Designing a minibinder against a Chlamydia methyltransferase domain

This site mixes exposed leucines with polar side chains and open stretches of backbone. A binder must cover the greasy patches while replacing the hydrogen bonds that the polar groups make with water. The target is the methylated-DNA-[protein]-cysteine S-methyltransferase DNA binding domain-containing protein from Chlamydia. All structures and binding effects here are inferred by computation, not observed.

Target sequence: MAENILIPKLMKHSLSQACSDGLLIAKYPPLQVIVHFDNNAVVKTHLSVAPVFSCLFLGAAAHTAMQEIVLWCSRYANREHPPFSSHFANNVIPEKYLKILNCVAEIPFGAQQTYAEIARKANTHPRTVGAACKQNPFLLFFPCHRVVGSNGERNYILGSRLHNILLKFEKNNYPIT

Starting minibinder, 77 residues: MRRFFLFNFFGEGKRPSRAQIEQFLRFLERQYDNAKRRLDRLRNDPGSDPADIKNRKEVVKILKEAIDEAREALRRR

This is the structural model for those sequences.
């Protein structure tokens, strides 16, 4: 019942307001999550710098599938580490990267690990971890922004602006709302 | 091949009205125009990270495809 208010009202607000960037979730982090659905499954996500935290849903999905994403994003905005076990499409992640991205998914909110540390956990090489993060189809949900080089936070696939936003947010450097 | 967008969340089994598609199209067009302006600014800044430019190009592409699909949905009404 309360979740019904989030989706219809946020969508209506977004379409009627000049500053809206989709379904408003929270003030922070200032980015939009673009979620592509096909046949009720998430097939890809993408991130864009935006004034507020919001979702843009593209494709065909049941209302409940969209509500799950909104709930996940709301918990993330509250600085939680929500598990996301649901509706990612099978076979989008190459099999050789599945173990690596699962290790990445275990990095908690606000924590970081190096490419070498993930490689050790996944019994692979740091170069392969880099390739997996570059091929990550589910950005934010598989948190490759938490994988860093030994010399800092470079090489995030979506660039330094989004990387800085995510790191700033996860280190509590935005006001709590 | 998708015939319309996320409008399924207006109600299961319901297709969005023409007015709802038009409203969403105007929203997408504003987002697209903004994304193009931001891309131009990044391209004109010699200090820009190439990955920021690549990301903005991808956002522009995503929005253009969504706009094209919304326009097709209007033509089928």
């Amino acid at each position: 019942m309360a979740e019904n208010i989030l989706i219809p009202k946020l969508m209506k607000h977004s379409l009627s307001q000049a500053c809206s960037d989709g379904l408003l979730i929270a003030k922070y982090p200032p980015l939009q999550v673009i979620v592509h659905f096909d046949n009720n499954a998430v097939v890809k996500t993408h991130l864009s710098v935006a004034p507020v935290f919001s979702c843009l849903f593209l494709g065909a999905a049941a209302h409940t599938a969209m509500q799950e994403i909104v709930l996940w994003c709301s918990r993330y905005a509250n600085r939680e580490h929500p598990p996301f076990s649901s509706h990612f499409a099978n076979n989008v992640i190459p099999e050789k990267y599945l173990k690596i991205l699962n290790c990445v998914a275990e990095i908690p909110f606000g924590a970081q690990q190096t490419y070498a540390e993930i490689a050790r956990k996944a019994n692979t090489h740091p170069r392969t971890v880099g390739a997996a993060c570059k091929q990550n189809p589910f950005l934010l949900f598989f948190p490759c922004h938490r994988v860093v080089g030994s010399n800092g936070e470079r090489n995030y696939i979506l660039g330094s602006r989004l990387h800085n936003i995510l790191l700033k947010f996860e280190k509590n450097n935005y006001p709590i709302t | 091949m998708r015939r319309f967008f996320l409008f399924n969340f207006f109600g299961e089994g319901k297709r969005p009205s023409r007015a709802q598609i038009e409203q969403f199209l105007r929203f997408l067009e504003r987002q697209y125009d903004n994304a193009k302006r931001r891309l131009d600014r990044l391209r004109n800044d010699p200090g820009s990270d190439p990955a920021d430019i690549k990301n903005r190009k991808e956002v522009v592409k995503i929005l253009k495809e969504a706009i094209d699909e919304a326009r097709e949905a209007l033509r089928r009404r």

Each round edits the binder's running best, initially this starting design. Edits carry forward only when they improve on it.

Round 1. The edits are F7R, F27L and N34E. Binder F27, in helix 1, rests against target D21 and G22, while loop residue F7 and helix 1 residue N34 have no lasting contact. Does this variant bind more tightly or more loosely than the running best? Prediction: Far more loosely. No reliable bound arrangement emerges. Leucine may cover the target loop less well than a flat ring, though any of the edits could be responsible.

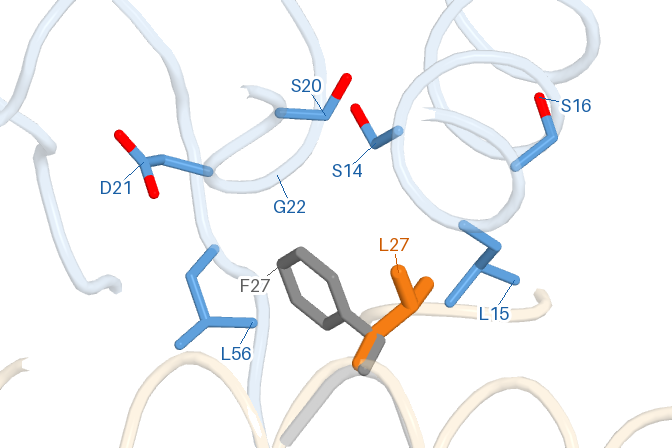
F27L on the earlier pose near target D21, G22 and L56, with the old side chain gray, the new one orange and target residues blue. Here and below, any dashes link polar atoms that lie close in one sampled model; some don't hold up in repeat predictions, and the text doesn't count them.

Round 2. Binder loop residue F5 lies against target L58, while its neighbor F4 grazes target G59 and helix 2 residue A66 grazes target L58. Would F4Y, F5H and A66M tighten or loosen the grip? Prediction: Loosen it greatly. The model cannot place the binder with confidence. Histidine is a more polar partner for leucine, and methionine may crowd the same patch.

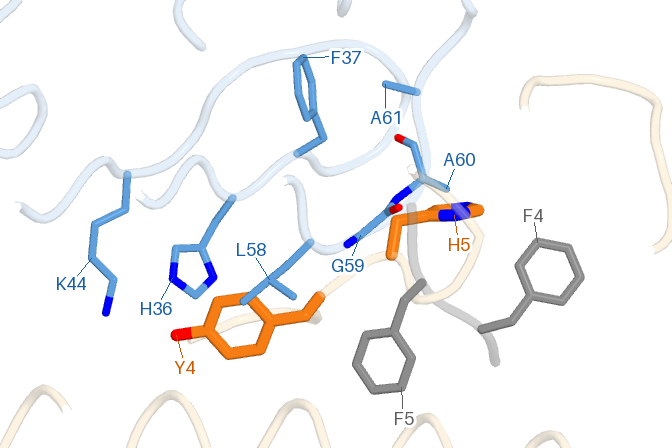
F5H and F4Y on the earlier pose, near target L58 and G59.

Round 3. Binder loop residue E12 brushes target A62 and H63, and F7 has no regular partner. Do F7R and E12G compromise binding? Prediction: Yes, severely. The binder finds no convincing position. The sparse original contacts do not explain this, although both variants containing F7R fare badly.

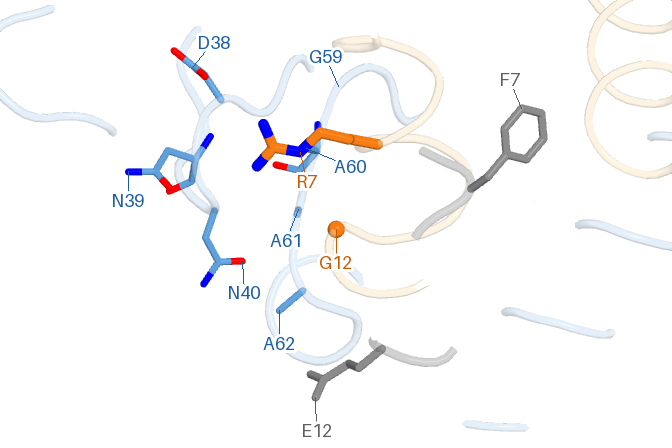
F7R and E12G on the earlier pose, near target G59 through A62.

Round 4. Binder Q31, in helix 1, skims target S20, G22 and Q32. Its loop residue D49 hydrogen-bonds to the backbone and side chain of target S160, and A66 grazes target L58. What is the net effect of Q31R, D49S and A66D? Prediction: A large loss in binding. The complex becomes uncertain. Serine may be a poorer partner for the target loop, and aspartate brings charge beside a leucine.

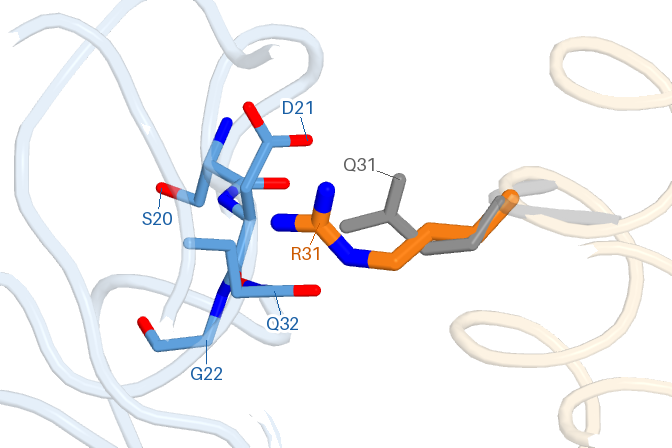
Q31R on the earlier pose, near target S20, G22 and Q32.

Round 5. Binder loop residue F9 contacts target I7 and M11. In helix 2, V59 meets target S48, and I62 covers target I34, H36 and H46. With F9Y, V59T and I62Q, is binding tighter or looser? Prediction: Much looser. No dependable pose is found. Each edit adds polarity to a nonpolar contact, which probably makes burial more costly.

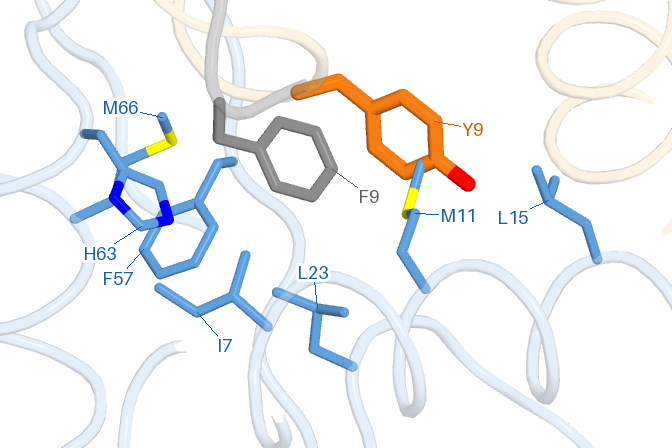
F9Y on the earlier pose, near target I7, M11 and L23.

Round 6. Binder F5 sits against target L58, N34 has no stable partner, and A51, in helix 2, lightly touches target Y156 through G159. Would F5Y, N34E and A51G tighten or loosen the grip? Prediction: Tighten it, making this the running best. The pose shifts. Binder Y5 keeps the contact with target L58, E34 remains unengaged, and G51 brushes target Y156 and G159. Removing a methyl group may let helix 2 settle differently, but no edit can be credited alone.

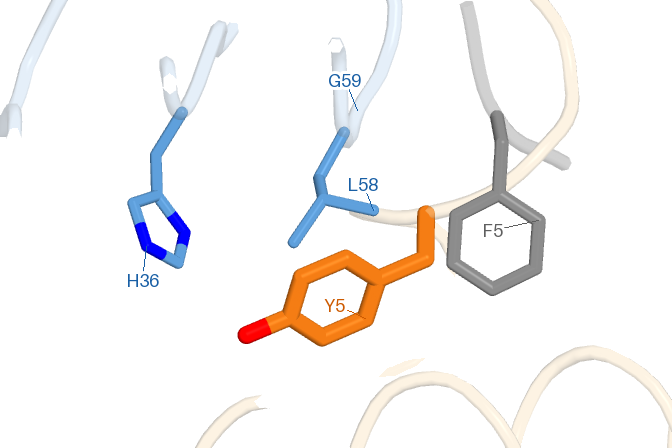
F5Y with target H36, L58 and G59.

Round 7. In helix 2, binder E58 forms a salt bridge with target K44 and leans on target H46, while A66 now packs against target L58. Do E58K and A66F compromise binding? Prediction: Yes, badly. The binder has no credible placement. The charge reversal would set lysine against lysine, and phenylalanine may not fit where alanine does.

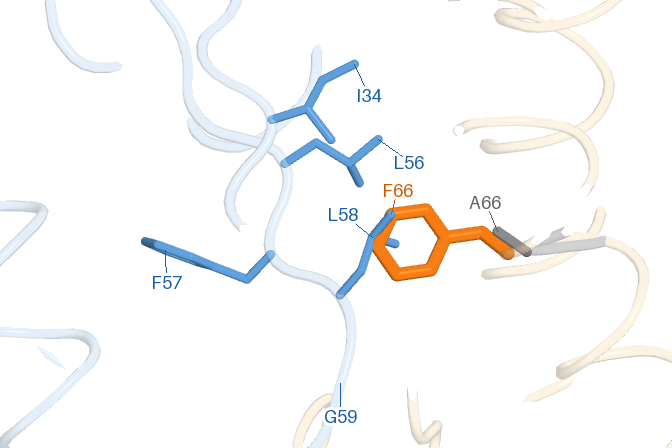
A66F on the earlier pose, near target I34, L56 and L58.

Round 8. Binder F4 contacts target D38 and G59 and shares a backbone hydrogen bond with target A60. In helix 1, R30 grazes target C19 and S20; in helix 2, N55 hydrogen-bonds to target H46 and the L47 backbone. What is the net effect of F4L, R30I and N55T? Prediction: A heavy loss in binding. Docking is unresolved. Threonine, shorter and lacking an amide, probably cannot reproduce the asparagine's bonds, though the other edits may contribute.

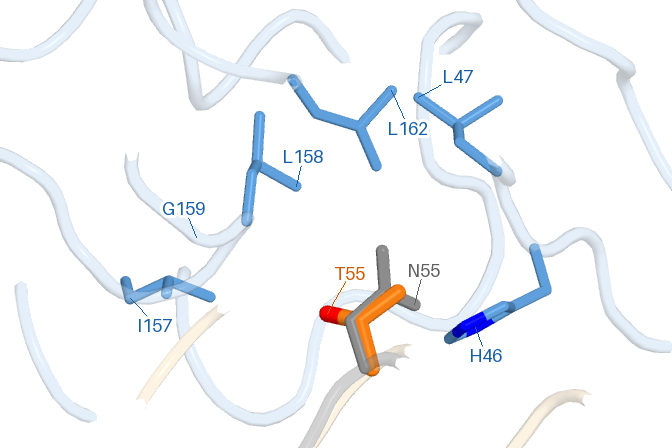
N55T on the earlier pose, near target H46, L47 and L158.

Round 9. Binder Y5 rests on target L58, and Q23, in helix 1, on target C19. Does the Y5V, Q23R variant bind more tightly or more loosely? Prediction: Neither; it binds about as well, and the running best stands. Binder V5 only skims target G59 and A60, and R23 has no persistent contact. Neither original contact seems essential.

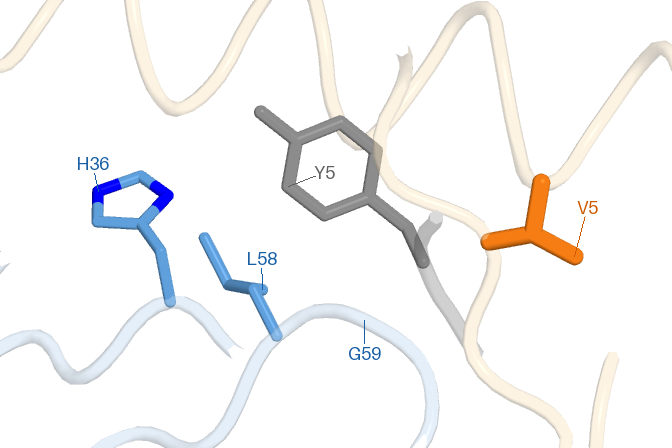
Y5V with target H36, L58 and G59.

Round 10. Binder G51 brushes target Y156 and G159. Beside it in helix 2, D52 packs against target G159 and R161 and hydrogen-bonds to the S160 side chain and the backbone of S160 and R161. Would G51A and D52E tighten or loosen the grip? Prediction: Loosen it sharply. No trustworthy complex results. The starting design accommodates alanine at 51, so suspicion falls on glutamate, which keeps the charge but may overreach the target loop.

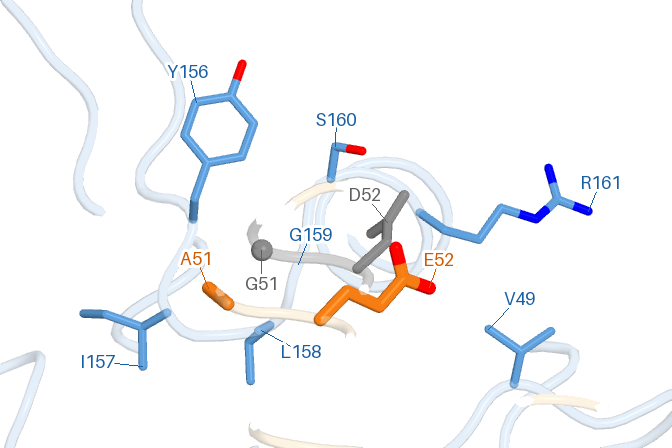
D52E and G51A with target G159, S160 and R161.

Round 11. Binder Y5 and A66 both lie against target L58, and E12 just reaches target H63. Do Y5W, E12L and A66D compromise binding? Prediction: Yes, greatly. The binder's position is left in doubt. As in round 4, aspartate faces a hydrophobic partner, although the bulky tryptophan could also interfere.

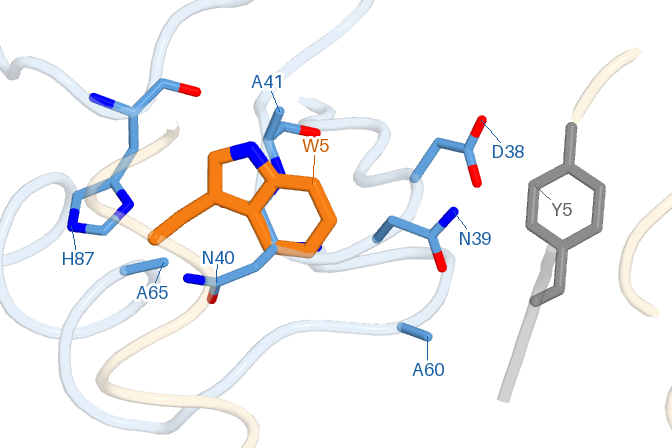
Y5W on the earlier pose, near target D38, N39 and A60.

Round 12. Binder Q23 contacts target C19, and F27 spreads over target C19 through G22. What is the net effect of Q23G and F27W? Prediction: A large loss in binding. The pose shifts, with binder W27 against target I7 and L56 and G23 making no lasting contact. The larger ring may not suit the original seat, and glycine may weaken helix 1.

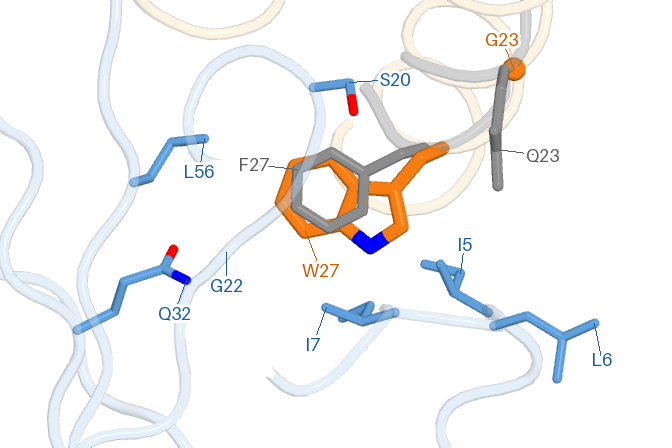
F27W and Q23G with target I7, G22 and L56.

Round 13. Binder R30 skims target C19 and S20, while D52 holds the target loop from G159 to R161. With R30W and D52T, is binding tighter or looser? Prediction: Far looser. The binder adopts a different pose in which neither new residue keeps a target contact. Threonine lacks the carboxylate that suits backbone NH groups, so an anchor is plausibly lost.

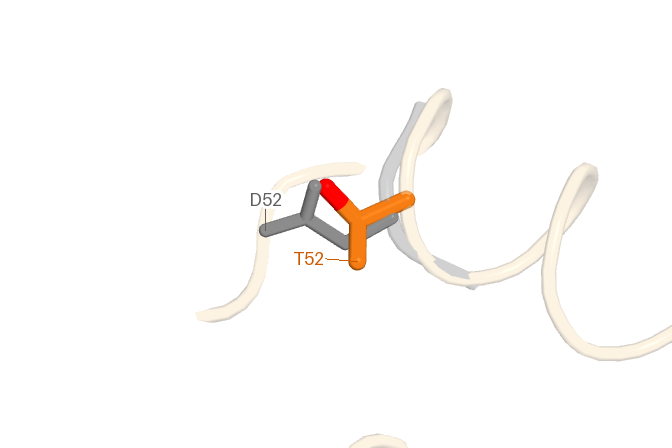
D52T with the old binder laid onto the new pose, where no target residue is near enough to draw.

Round 14. Binder F4 lies against target D38 and G59, its backbone bonded to target A60, and L28, in helix 1, meets target L56. Would F4R and L28W tighten or loosen the grip? Prediction: Loosen it a great deal. The model settles on no reliable arrangement. Tryptophan may overfill the leucine contact, or arginine may be a poor substitute for the ring's packing.

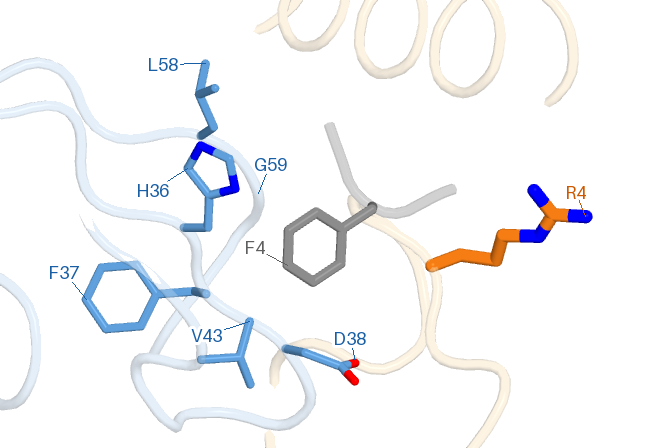
F4R with target D38, L58 and G59.

Round 15. Binder F7 grazes target G59, D49 touches target S160 and bonds to its backbone, and D52 bonds to target S160 and R161. Do F7L, D49T and D52I compromise binding? Prediction: Yes, severely. No convincing pose remains. Both carboxylates facing this loop are gone, and isoleucine's side chain cannot hydrogen-bond, which likely leaves target backbone groups unsatisfied.

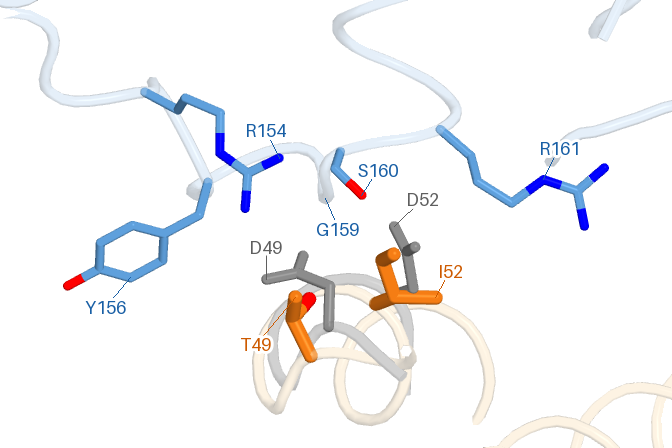
D52I and D49T on the earlier pose, near target G159, S160 and R161.

Round 16. Binder loop residue L6 has no regular partner, and R56, in helix 2, hydrogen-bonds to target S48. What is the net effect of L6H and R56L? Prediction: A net gain in binding, so this becomes the running best. The pose shifts, and binder H6 brushes target G22 and F57. Binder L56 has no lasting contact, and D52 stops packing against target R161. These contacts do not explain the gain, but the arginine's hydrogen bond appears dispensable.

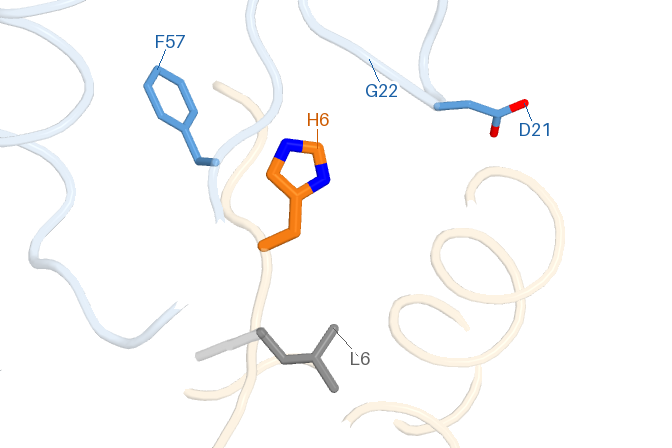
L6H near target D21, G22 and F57, with the old binder laid onto the new pose.

Round 17. Binder H6 lightly touches target G22 and F57, and F9 now sits against target L23 and H63. Does the H6G, F9L variant bind more tightly or more loosely? Prediction: About equally well, so it is not carried forward. In a shifted pose, binder G6 makes a backbone hydrogen bond with target F57, L9 only grazes target M66, and D52 again packs against target R161. The new contacts may offset the lost aromatic packing.

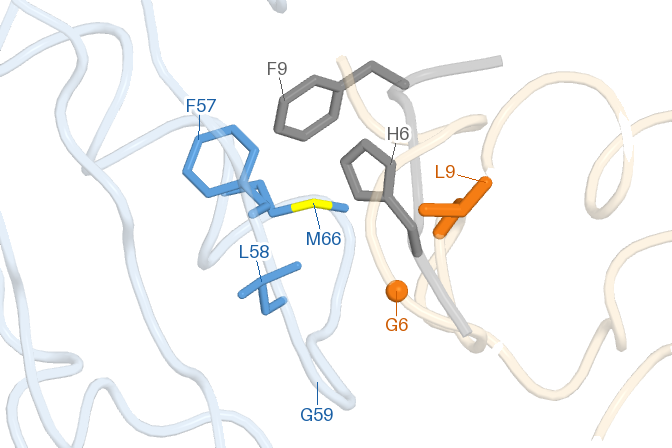
F9L and H6G near target F57 and M66, with the old binder laid onto the new pose.

Round 18. Binder F27 covers target D21, G22 and L56, and V59 meets target S48. Would F27W and V59A tighten or loosen the grip? Prediction: Loosen it greatly. The bound arrangement becomes uncertain. Tryptophan again may be too large, while alanine could leave a gap beneath helix 2.

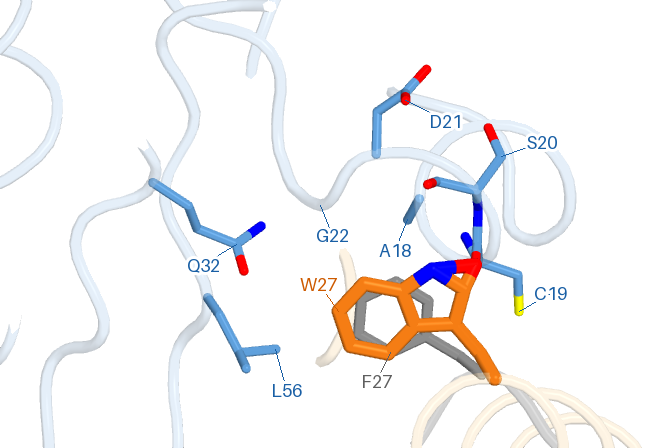
F27W with target D21, G22 and L56.

The best design overall comes from round 16. It carries F5Y, L6H, N34E, A51G and R56L, has a confidently modelled interface and is predicted to bind far better than the start.

Final sequence: MRRFYHFNFFGEGKRPSRAQIEQFLRFLERQYDEAKRRLDRLRNDPGSDPGDIKNLKEVVKILKEAIDEAREALRRR

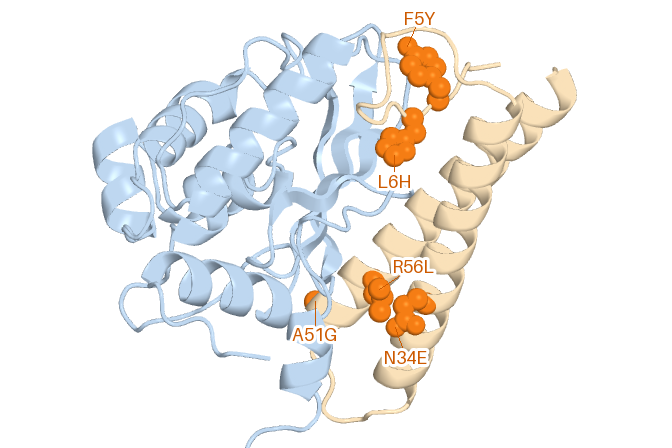
The final complex, with the target pale blue, the binder pale orange and side chains that differ from the start as orange spheres.

What does this target want? Since every round combines edits, preferences at single positions remain inferences. The predictions favor nonpolar cover for its leucines: binder F24, F27 and L28 gather on target L56, and the small A66 fits against target L58. Binder V59 and I62 add packing against target S48 and H46. Binder F9 covers target L23 and H63, although leucine is tolerated there alongside H6G.

On the polar side, the predictions favor aspartates at binder 49 and 52 for the target backbone at S160 and R161, asparagine at 55 for target H46 and the L47 and L158 backbone, and glutamate at 58 opposite target K44. Binder Q31 and R38 add hydrogen bonds to target Q32 and the V49 backbone.

The predictions argue against replacing D52, even with glutamate, reversing the charge at binder 58, putting bulk or charge at 66, using tryptophan at 27 or 28, and making 59 and 62 polar. Both modelled gains leave these positions intact and come from edits around them.